# Mutating an antibody Fv against a Neobacillus PAS domain S-box protein

The target is a PAS domain S-box protein from Neobacillus.

Target sequence: MVSNIGQARIKKRELLEVFIKEFTKNNNSLLESQDSIFVIEFNGYLIFLNQTCTSLSGYTAEEAQTLSFLKLVSLDDIDKVYNHFLKTVEGNIQCFDCEIINKNGQRIEIHITKTPIIVDGEFVGVLAKANNQSKR

Starting Fv, numbered sequentially along each chain (H: marks heavy-chain residues, L: light-chain residues, and target residues have no prefix): VH: QVQLQESGPGLVKPSQTLSLTCTVSGDSVSNNRWNWIRQPPGKGLEYIGYIDFIGSTNYNPSLKSRVTISRDTSKNQFSLKLSSVTAADTAVYYCASLLLRYWGQGTLVTVSS VL: DVVMTQTPLSLPVTLGQPASISCKSSQSADEGIYETAINWFQQRPGQSPKRLISLFSYRDSGVPDRFSGSGSGTDFTLKISRVEAEDVGVYYCWQSTFRTATFGQGTKLEIK

Folding the sequences together gives this model.
Amino acid sequence: MVSNIGQARIKKRELLEVFIKEFTKNNNSLLESQDSIFVIEFNGYLIFLNQTCTSLSGYTAEEAQTLSFLKLVSLDDIDKVYNHFLKTVEGNIQCFDCEIINKNGQRIEIHITKTPIIVDGEFVGVLAKANNQSKR
Amino acid sequence: QVQLQESGPGLVKPSQTLSLTCTVSGDSVSNNRWNWIRQPPGKGLEYIGYIDFIGSTNYNPSLKSRVTISRDTSKNQFSLKLSSVTAADTAVYYCASLLLRYWGQGTLVTVSS
Amino acid sequence: DVVMTQTPLSLPVTLGQPASISCKSSQSADEGIYETAINWFQQRPGQSPKRLISLFSYRDSGVPDRFSGSGSGTDFTLKISRVEAEDVGVYYCWQSTFRTATFGQGTKLEIK
Repeated sequence: MVSNIGQARIKKRELLEVFIKEFTKNNNSLLESQDSIFVIEFNGYLIFLNQTCTSLSGYTAEEAQTLSFLKLVSLDDIDKVYNHFLKTVEGNIQCFDCEIINKNGQRIEIHITKTPIIVDGEFVGVLAKANNQSKR
Repeated sequence: QVQLQESGPGLVKPSQTLSLTCTVSGDSVSNNRWNWIRQPPGKGLEYIGYIDFIGSTNYNPSLKSRVTISRDTSKNQFSLKLSSVTAADTAVYYCASLLLRYWGQGTLVTVSS
Repeated sequence: DVVMTQTPLSLPVTLGQPASISCKSSQSADEGIYETAINWFQQRPGQSPKRLISLFSYRDSGVPDRFSGSGSGTDFTLKISRVEAEDVGVYYCWQSTFRTATFGQGTKLEIK
């Protein structure tokens, strides 16, 4: 039996999945961009990554869908990145720099823009765009 | 690094308002969520509440009717007021950053006649 | 209101042996609509609390690797693989659910 909170989570997940389907259908150029594009669901787990994101992080899309968005963040930046998530939940677009550690242990500086995904007035997730600052 | 320091009177009379200030360095008080916690002597930690980056507050329900947390961005400070105090409010009071990463040294406030 | 229940409240341990502290939440972390944080703190005698573990399992910089956090849903655990004399103190779990937060009662760790 699924609780009332569990039904609310299922509904949010369904709204987010519809958004991702429409987004990927309408934004094919972003899927092939040099920027990492990913979506974080309301509870912090990764639900979508483009190929640039899987290449940079070292995780496959399947592996990443078992991960919190914080898994890649360096320990010194965890609190900062979490704070930006809180601000995004409140409806604010967030732009910031942080350090990630990919699957191979490499430290990579990124610049992130996080945009709240709001469907029918309800926060359902975060659309994130990151570019690699370290390859300069 | 973020540093936090509590300040305020160490002695407060019953029925008065306990008032403490936390001075923040290494971050702006407007950029983060800031927390108050207390610990009665010999007892466990009790979360009081927070003020966040937009000025929104949330309080422990058991204290909510008596607690006000506010901030002063020009002085880079946030403050705690606890009204109508009794001896049960005697505690070490701590301020802390987001997710309680950084803590102040704590200040003992004694409620006594 | 979320209630965090710690067990045991008193934990005598022999030096070099493992220790395990359990924390149980009245509200599932998996049922949260926003990201939930579970943190663990150590308070040595006469000192301010110190964060050991954030966000379920992320060990803070400078915390020995003998400390680990785990758990999901309502059940969370702090483990110390080999207890040392400096580990004496009180350990607290803490849950933040975006707009609310609360501590467990604390677990006093002592050397037998």

All structures and outcomes here come from computed predictions of the interface, and none has been checked by experiment.

1. Carrying L:S61K, the binder forms a predicted interaction with the target that roughly matches that of the starting design. L:S61, in CDR-L2, only grazes D76 on a target helix. A lysine could in principle pair with this aspartate, but L:K61 stays just as marginal and forms no salt bridge. Nearby, L:Y58 loses its packing on L70. The starting design remains the template, the best design so far and the one from which the next mutant is made.

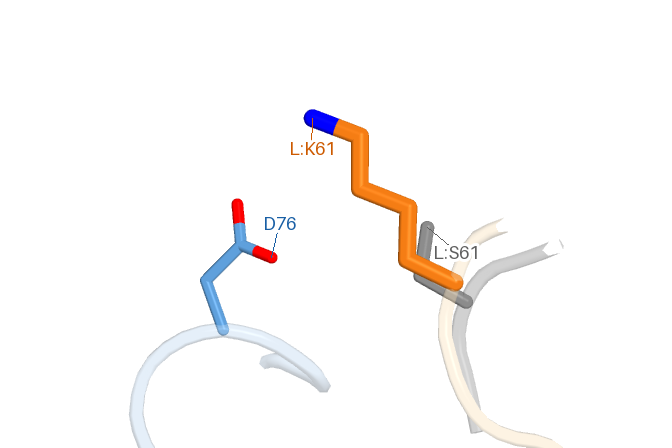
L:S61K beside target D76, with the old side chain in gray, the new one in orange and the target residue in blue. The close-ups each come from a single predicted structure, whose polar contacts are dashed; only those that persist from model to model count as bonds in the text.

2. The short version for L:I33A + L:R59I is that no real change in binding is predicted. In CDR-L1, L:I33 packs against K12, whereas the smaller alanine merely brushes N43. In CDR-L2, position L:59 has only a glancing contact with L75, as either arginine or isoleucine. L:Y58 also comes away from L75, and L:F98 from L86. These contacts appear dispensable in this setting, but nothing is gained and the template is unchanged.

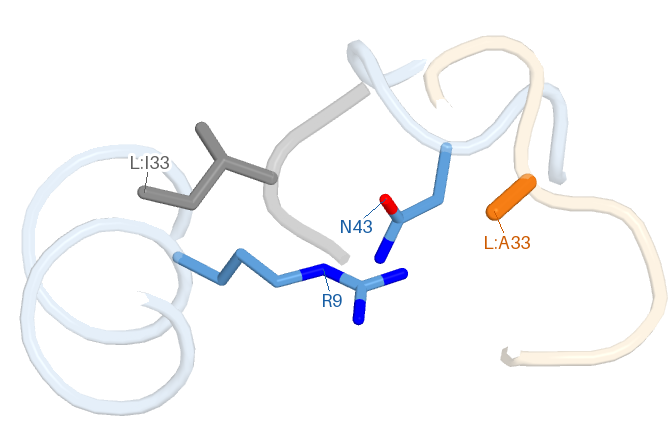
L:I33A near target R9 and N43, with the old binder laid onto the new pose.

3. For the H:N32S mutant, the prediction is that it binds the target better than the template does. This CDR-H1 residue lies at the edge of the interface, scarcely reaching N83 before or after the mutation. Serine is smaller than asparagine and still polar, so it may sit more easily in the loop, but the contacts do not explain the gain. H:N32S becomes part of the template.

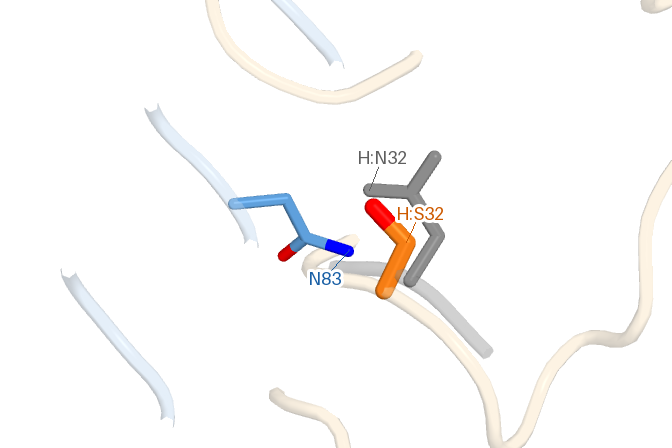
H:N32S beside target N83.

4. The takeaway for L:Y34E + L:S96T is that predicted binding holds steady. The ring of L:Y34, in CDR-L1, rests on the hydrophobic side chains of V89 and F123. Glutamate gives up this packing and only skims N43. In CDR-L3, threonine at L:96 makes as little contact with Y82 as serine does. Although an aromatic ring suits V89 and F123 chemically, the result suggests that the interface does not depend on this one. Neither mutation is kept.

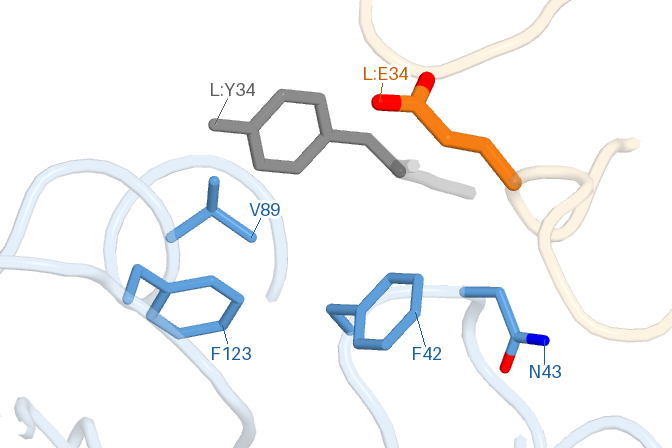
L:Y34E with target F42, N43, V89 and F123.

5. If H:L99V is made, the template is expected to be the better binder by a wide margin. H:L99, in CDR-H3, lies against both D79 and Y82. Valine keeps the contact with Y82 but no longer reaches D79, and the salt bridge between L:R99 and E90 also disappears. Valine is shorter and branches closer to the backbone, so the likely lesson is that this site needs the reach and shape of leucine as well as its hydrophobicity. The template retains H:L99.

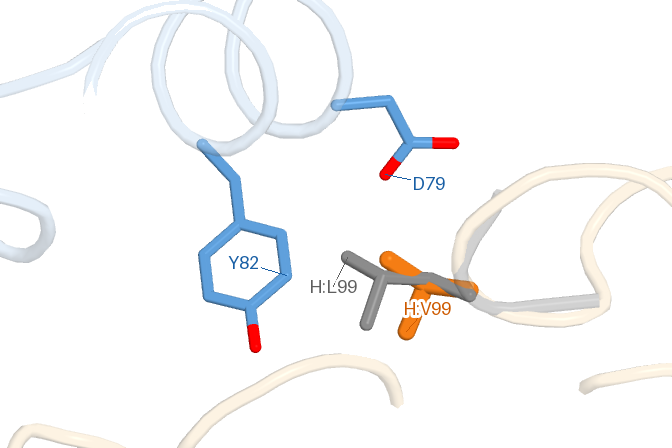
H:L99V with target D79 and Y82.

6. With H:F53W, the binder's modelled interaction with the target is about as strong as the template's. H:F53, in CDR-H2, lies across L86, K87 and E90 on the face of a helix. Tryptophan still covers L86 and K87 but loses the packing on E90. Either ring apparently offers a suitable flat surface to the leucine and to the aliphatic stem of the lysine. The larger ring brings no advantage, and phenylalanine stays.

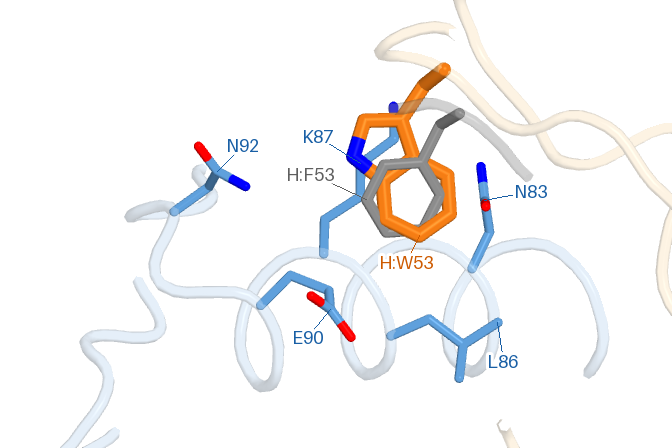
H:F53W with target N83, L86, K87, E90 and N92.

7. In short, H:N31W is predicted to bind far worse. H:N31, in CDR-H1, hydrogen-bonds through its backbone to N83 and K87, and through its side chain to K87. Tryptophan preserves the backbone bonds, loses the side-chain bond and adds no packing. The L:R99 salt bridge to E90 is lost as well. These losses need not account for so large a drop, and a plausible inference is that the bulky indole fits poorly at this polar site. The mutation is discarded.

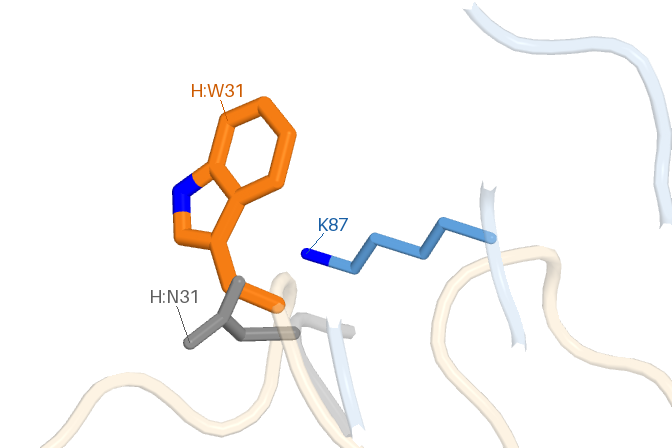
H:N31W beside target K87.

8. As for the H:F53M + L:F98I mutant, it is computed to bind the target worse than the template does. Methionine at H:53 holds on to K87 but leaves L86 and E90. In CDR-L3, L:F98 packs against L86 and V89, while isoleucine finds no lasting contact. L:L55 also loses I78, and L:R99 its bridge to E90. Taking both aromatic rings off L86 probably uncovers a useful hydrophobic patch, although the cost cannot be assigned to either mutation alone. The template keeps both phenylalanines.

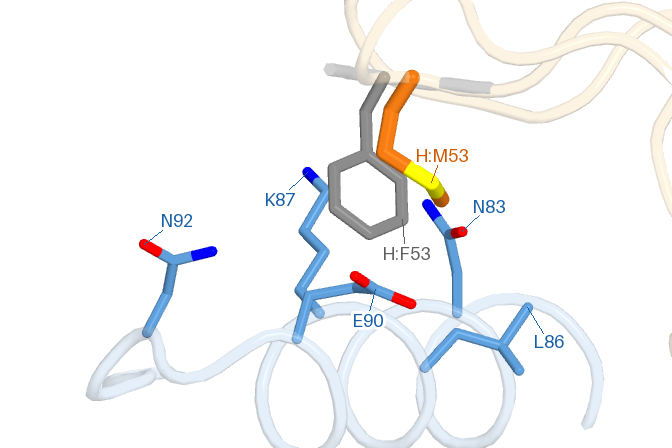
H:F53M with target N83, L86, K87, E90 and N92.

9. The result for L:L55I + L:Y58F is that modelled binding stays about level. Both residues belong to CDR-L2. L:L55 touches L70, I78 and Y82, of which isoleucine retains only L70. Phenylalanine at L:58 still lies against K71 and L75, but it loses I78 and, lacking a hydroxyl, the hydrogen bond to the K71 backbone. Meanwhile L:E35 gains packing on G44 and a hydrogen bond to S68, which may offset the losses. The template does not change.

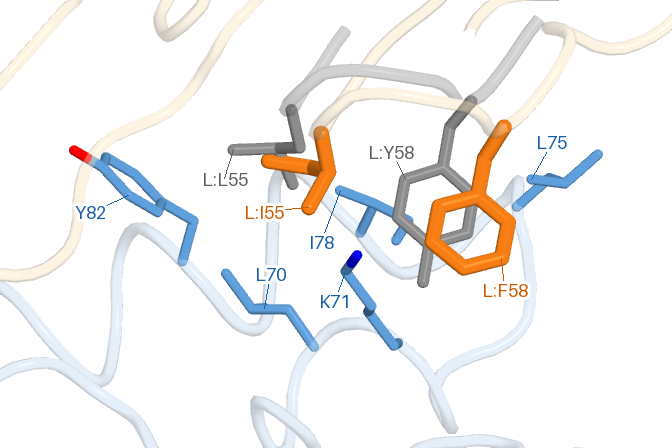
L:L55I + L:Y58F with target L70, K71, L75, I78 and Y82.

10. If H:S32L + H:F53Y is introduced, the template is predicted to remain much the better binder. Leucine at H:32 now packs against N83, which serine hardly reaches. Tyrosine at H:53 keeps K87 and E90 and adds a hydrogen bond to E90, but it leaves L86, and L:R99 no longer pairs with E90. The leucine may crowd CDR-H1, or the hydroxyl may draw the ring away from its hydrophobic partner. A double mutant cannot separate these explanations, but it does show that new contacts need not improve a design. Neither mutation is carried forward.

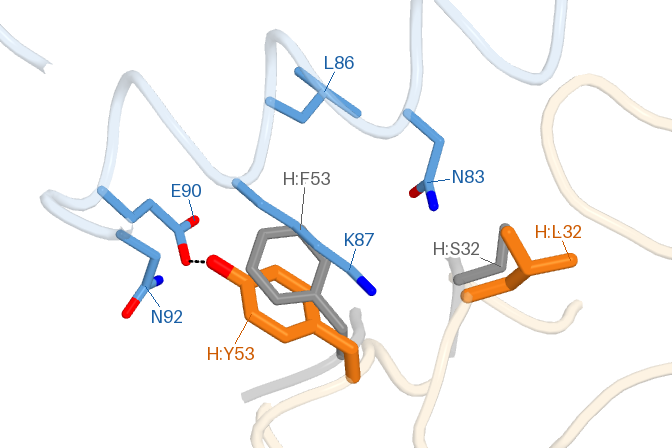
H:S32L + H:F53Y with target N83, L86, K87, E90 and N92.

11. Carrying H:N31D, the binder is predicted to engage the target about as well as the template does. Aspartate keeps the backbone hydrogen bonds to N83 and K87. Despite its charge, it forms no salt bridge with K87 and loses the side-chain hydrogen bond. Elsewhere, L:L55 parts from I78, L:F98 from V89 and L:R99 from E90. H:N31W loses the same K87 bond and E90 bridge, so its much poorer result more likely reflects the bulk of tryptophan. The template keeps H:N31.

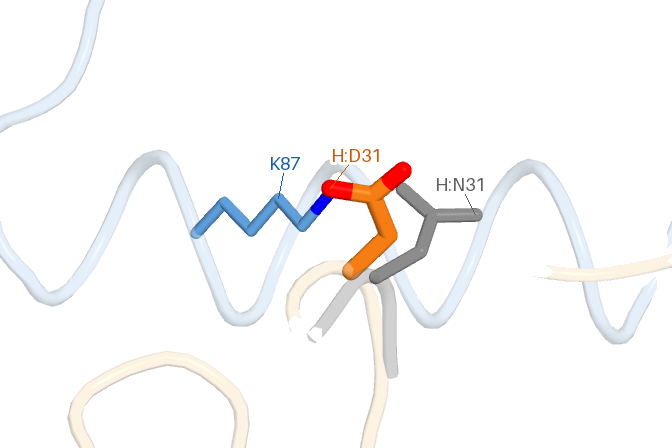
H:N31D beside target K87.

12. The short version for H:I54S + L:A37I is that far better binding is predicted. In CDR-L1, L:A37 falls almost short of Y82, whereas isoleucine packs against it. In CDR-H2, position H:54 stays on the fringe of E90 with either side chain. In addition, H:L98 gains packing on D79, and L:E35 a hydrogen bond to S68. The new isoleucine plausibly fills a gap beside the Y82 ring, while serine may suit a largely unengaged position near a charge. Neither is tested alone, so the credit belongs to the pair, and both join H:N32S in the template.

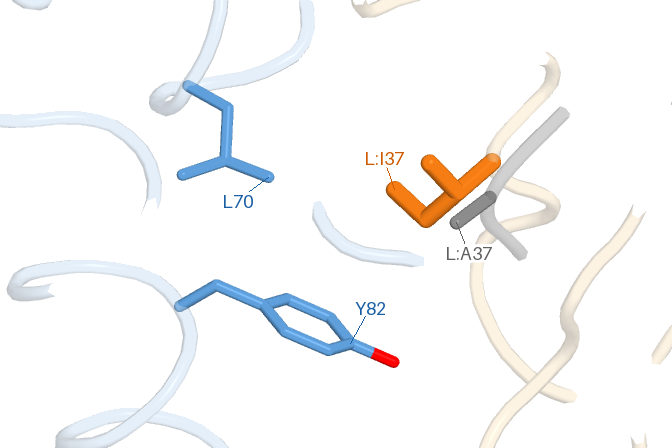
L:A37I with target L70 and Y82.

13. For the L:F56R mutant, the expectation is that it binds the target about the same as the new template. L:F56, in CDR-L2, makes only slight contact with K71, and arginine does no more than brush K71 and Y45. L:L55 gains packing on K71, while the L:R99 bridge to E90 is lost. A position that accepts both a hydrophobic ring and a positive charge probably contributes little to the interface. The mutation is not adopted.

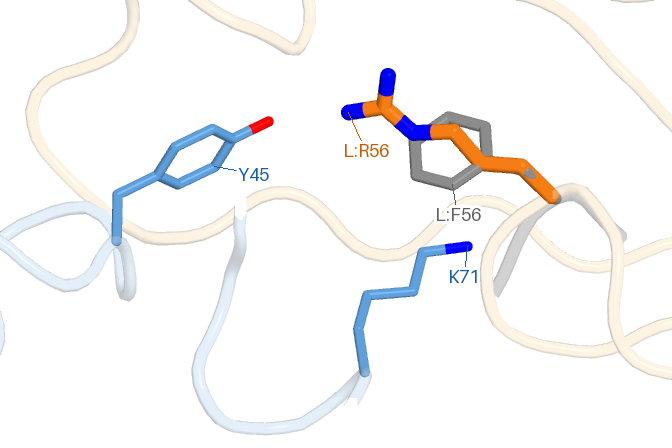
L:F56R with target Y45 and K71.

14. If H:L99R goes ahead, the template is computed to be by far the stronger binder. Arginine still packs against Y82 and replaces the leucine's packing on D79 with a salt bridge. However, H:R101 loses its salt bridge to D76, and L:Y34 leaves V89 and F123, although L:Y58 gains L75. With L:R51 and H:R101 already close to D79, another long, positive side chain may disturb the arrangement more than its own bridge repays. As with valine, the result points to a site shaped for leucine, and H:L99 stays.

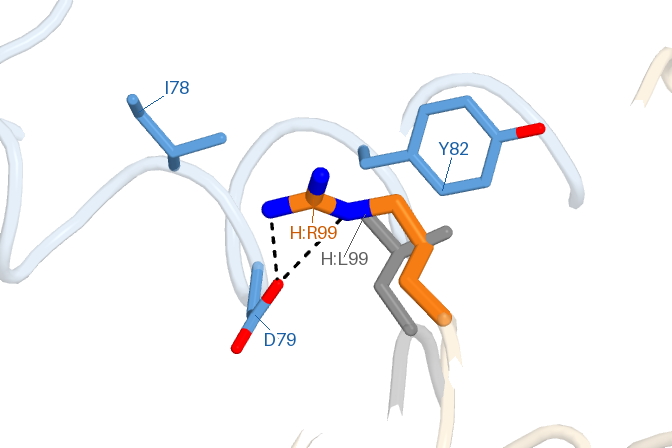
H:L99R with target I78, D79 and Y82.

The best design overall is mutant 12, which carries H:N32S + H:I54S + L:A37I. It is predicted to bind far better than the starting Fv, and its interface is modelled with confidence.

Final sequence: VH: QVQLQESGPGLVKPSQTLSLTCTVSGDSVSNSRWNWIRQPPGKGLEYIGYIDFSGSTNYNPSLKSRVTISRDTSKNQFSLKLSSVTAADTAVYYCASLLLRYWGQGTLVTVSS VL: DVVMTQTPLSLPVTLGQPASISCKSSQSADEGIYETIINWFQQRPGQSPKRLISLFSYRDSGVPDRFSGSGSGTDFTLKISRVEAEDVGVYYCWQSTFRTATFGQGTKLEIK

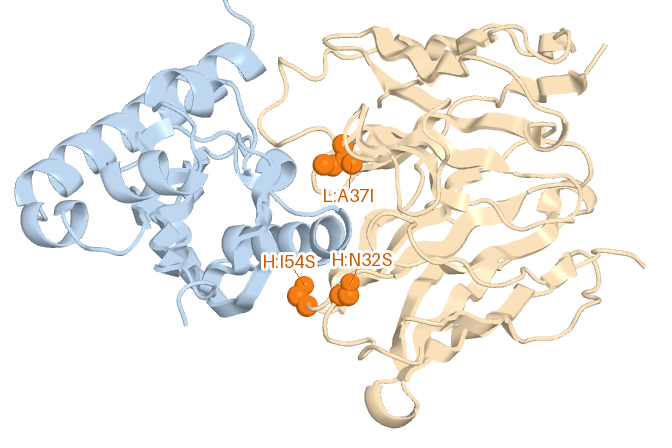
The whole final complex, with the target in pale blue, the binder in pale orange and the side chains changed by H:N32S + H:I54S + L:A37I as orange spheres.

The predictions favor a binder that fits closely along the target's helical surface from D76 to E90. Around D79, Y82 and N83 they favor aliphatic side chains: leucine at H:99, supported by H:L98, and isoleucine at L:37, introduced together with serine at H:54. Around L86, K87 and V89 they favor aromatic rings, with phenylalanine or tryptophan at H:53 and phenylalanine at L:98. Beside N83 and K87, small polar residues do best, namely asparagine or aspartate at H:31 and serine at H:32. H:R101 and the framework residue L:R51 pair with D76 and D79 respectively, though neither is tested by mutation.

The predictions argue against shortening or charging H:99, placing a bulky ring at H:31, removing both aromatic rings from L86, or combining leucine at H:32 with tyrosine at H:53. The mutations tried in CDR-L2 and at L:33, L:34 and L:96 make little predicted difference. On this target, a well-fitting side chain appears to count for more than an added salt bridge or hydrogen bond.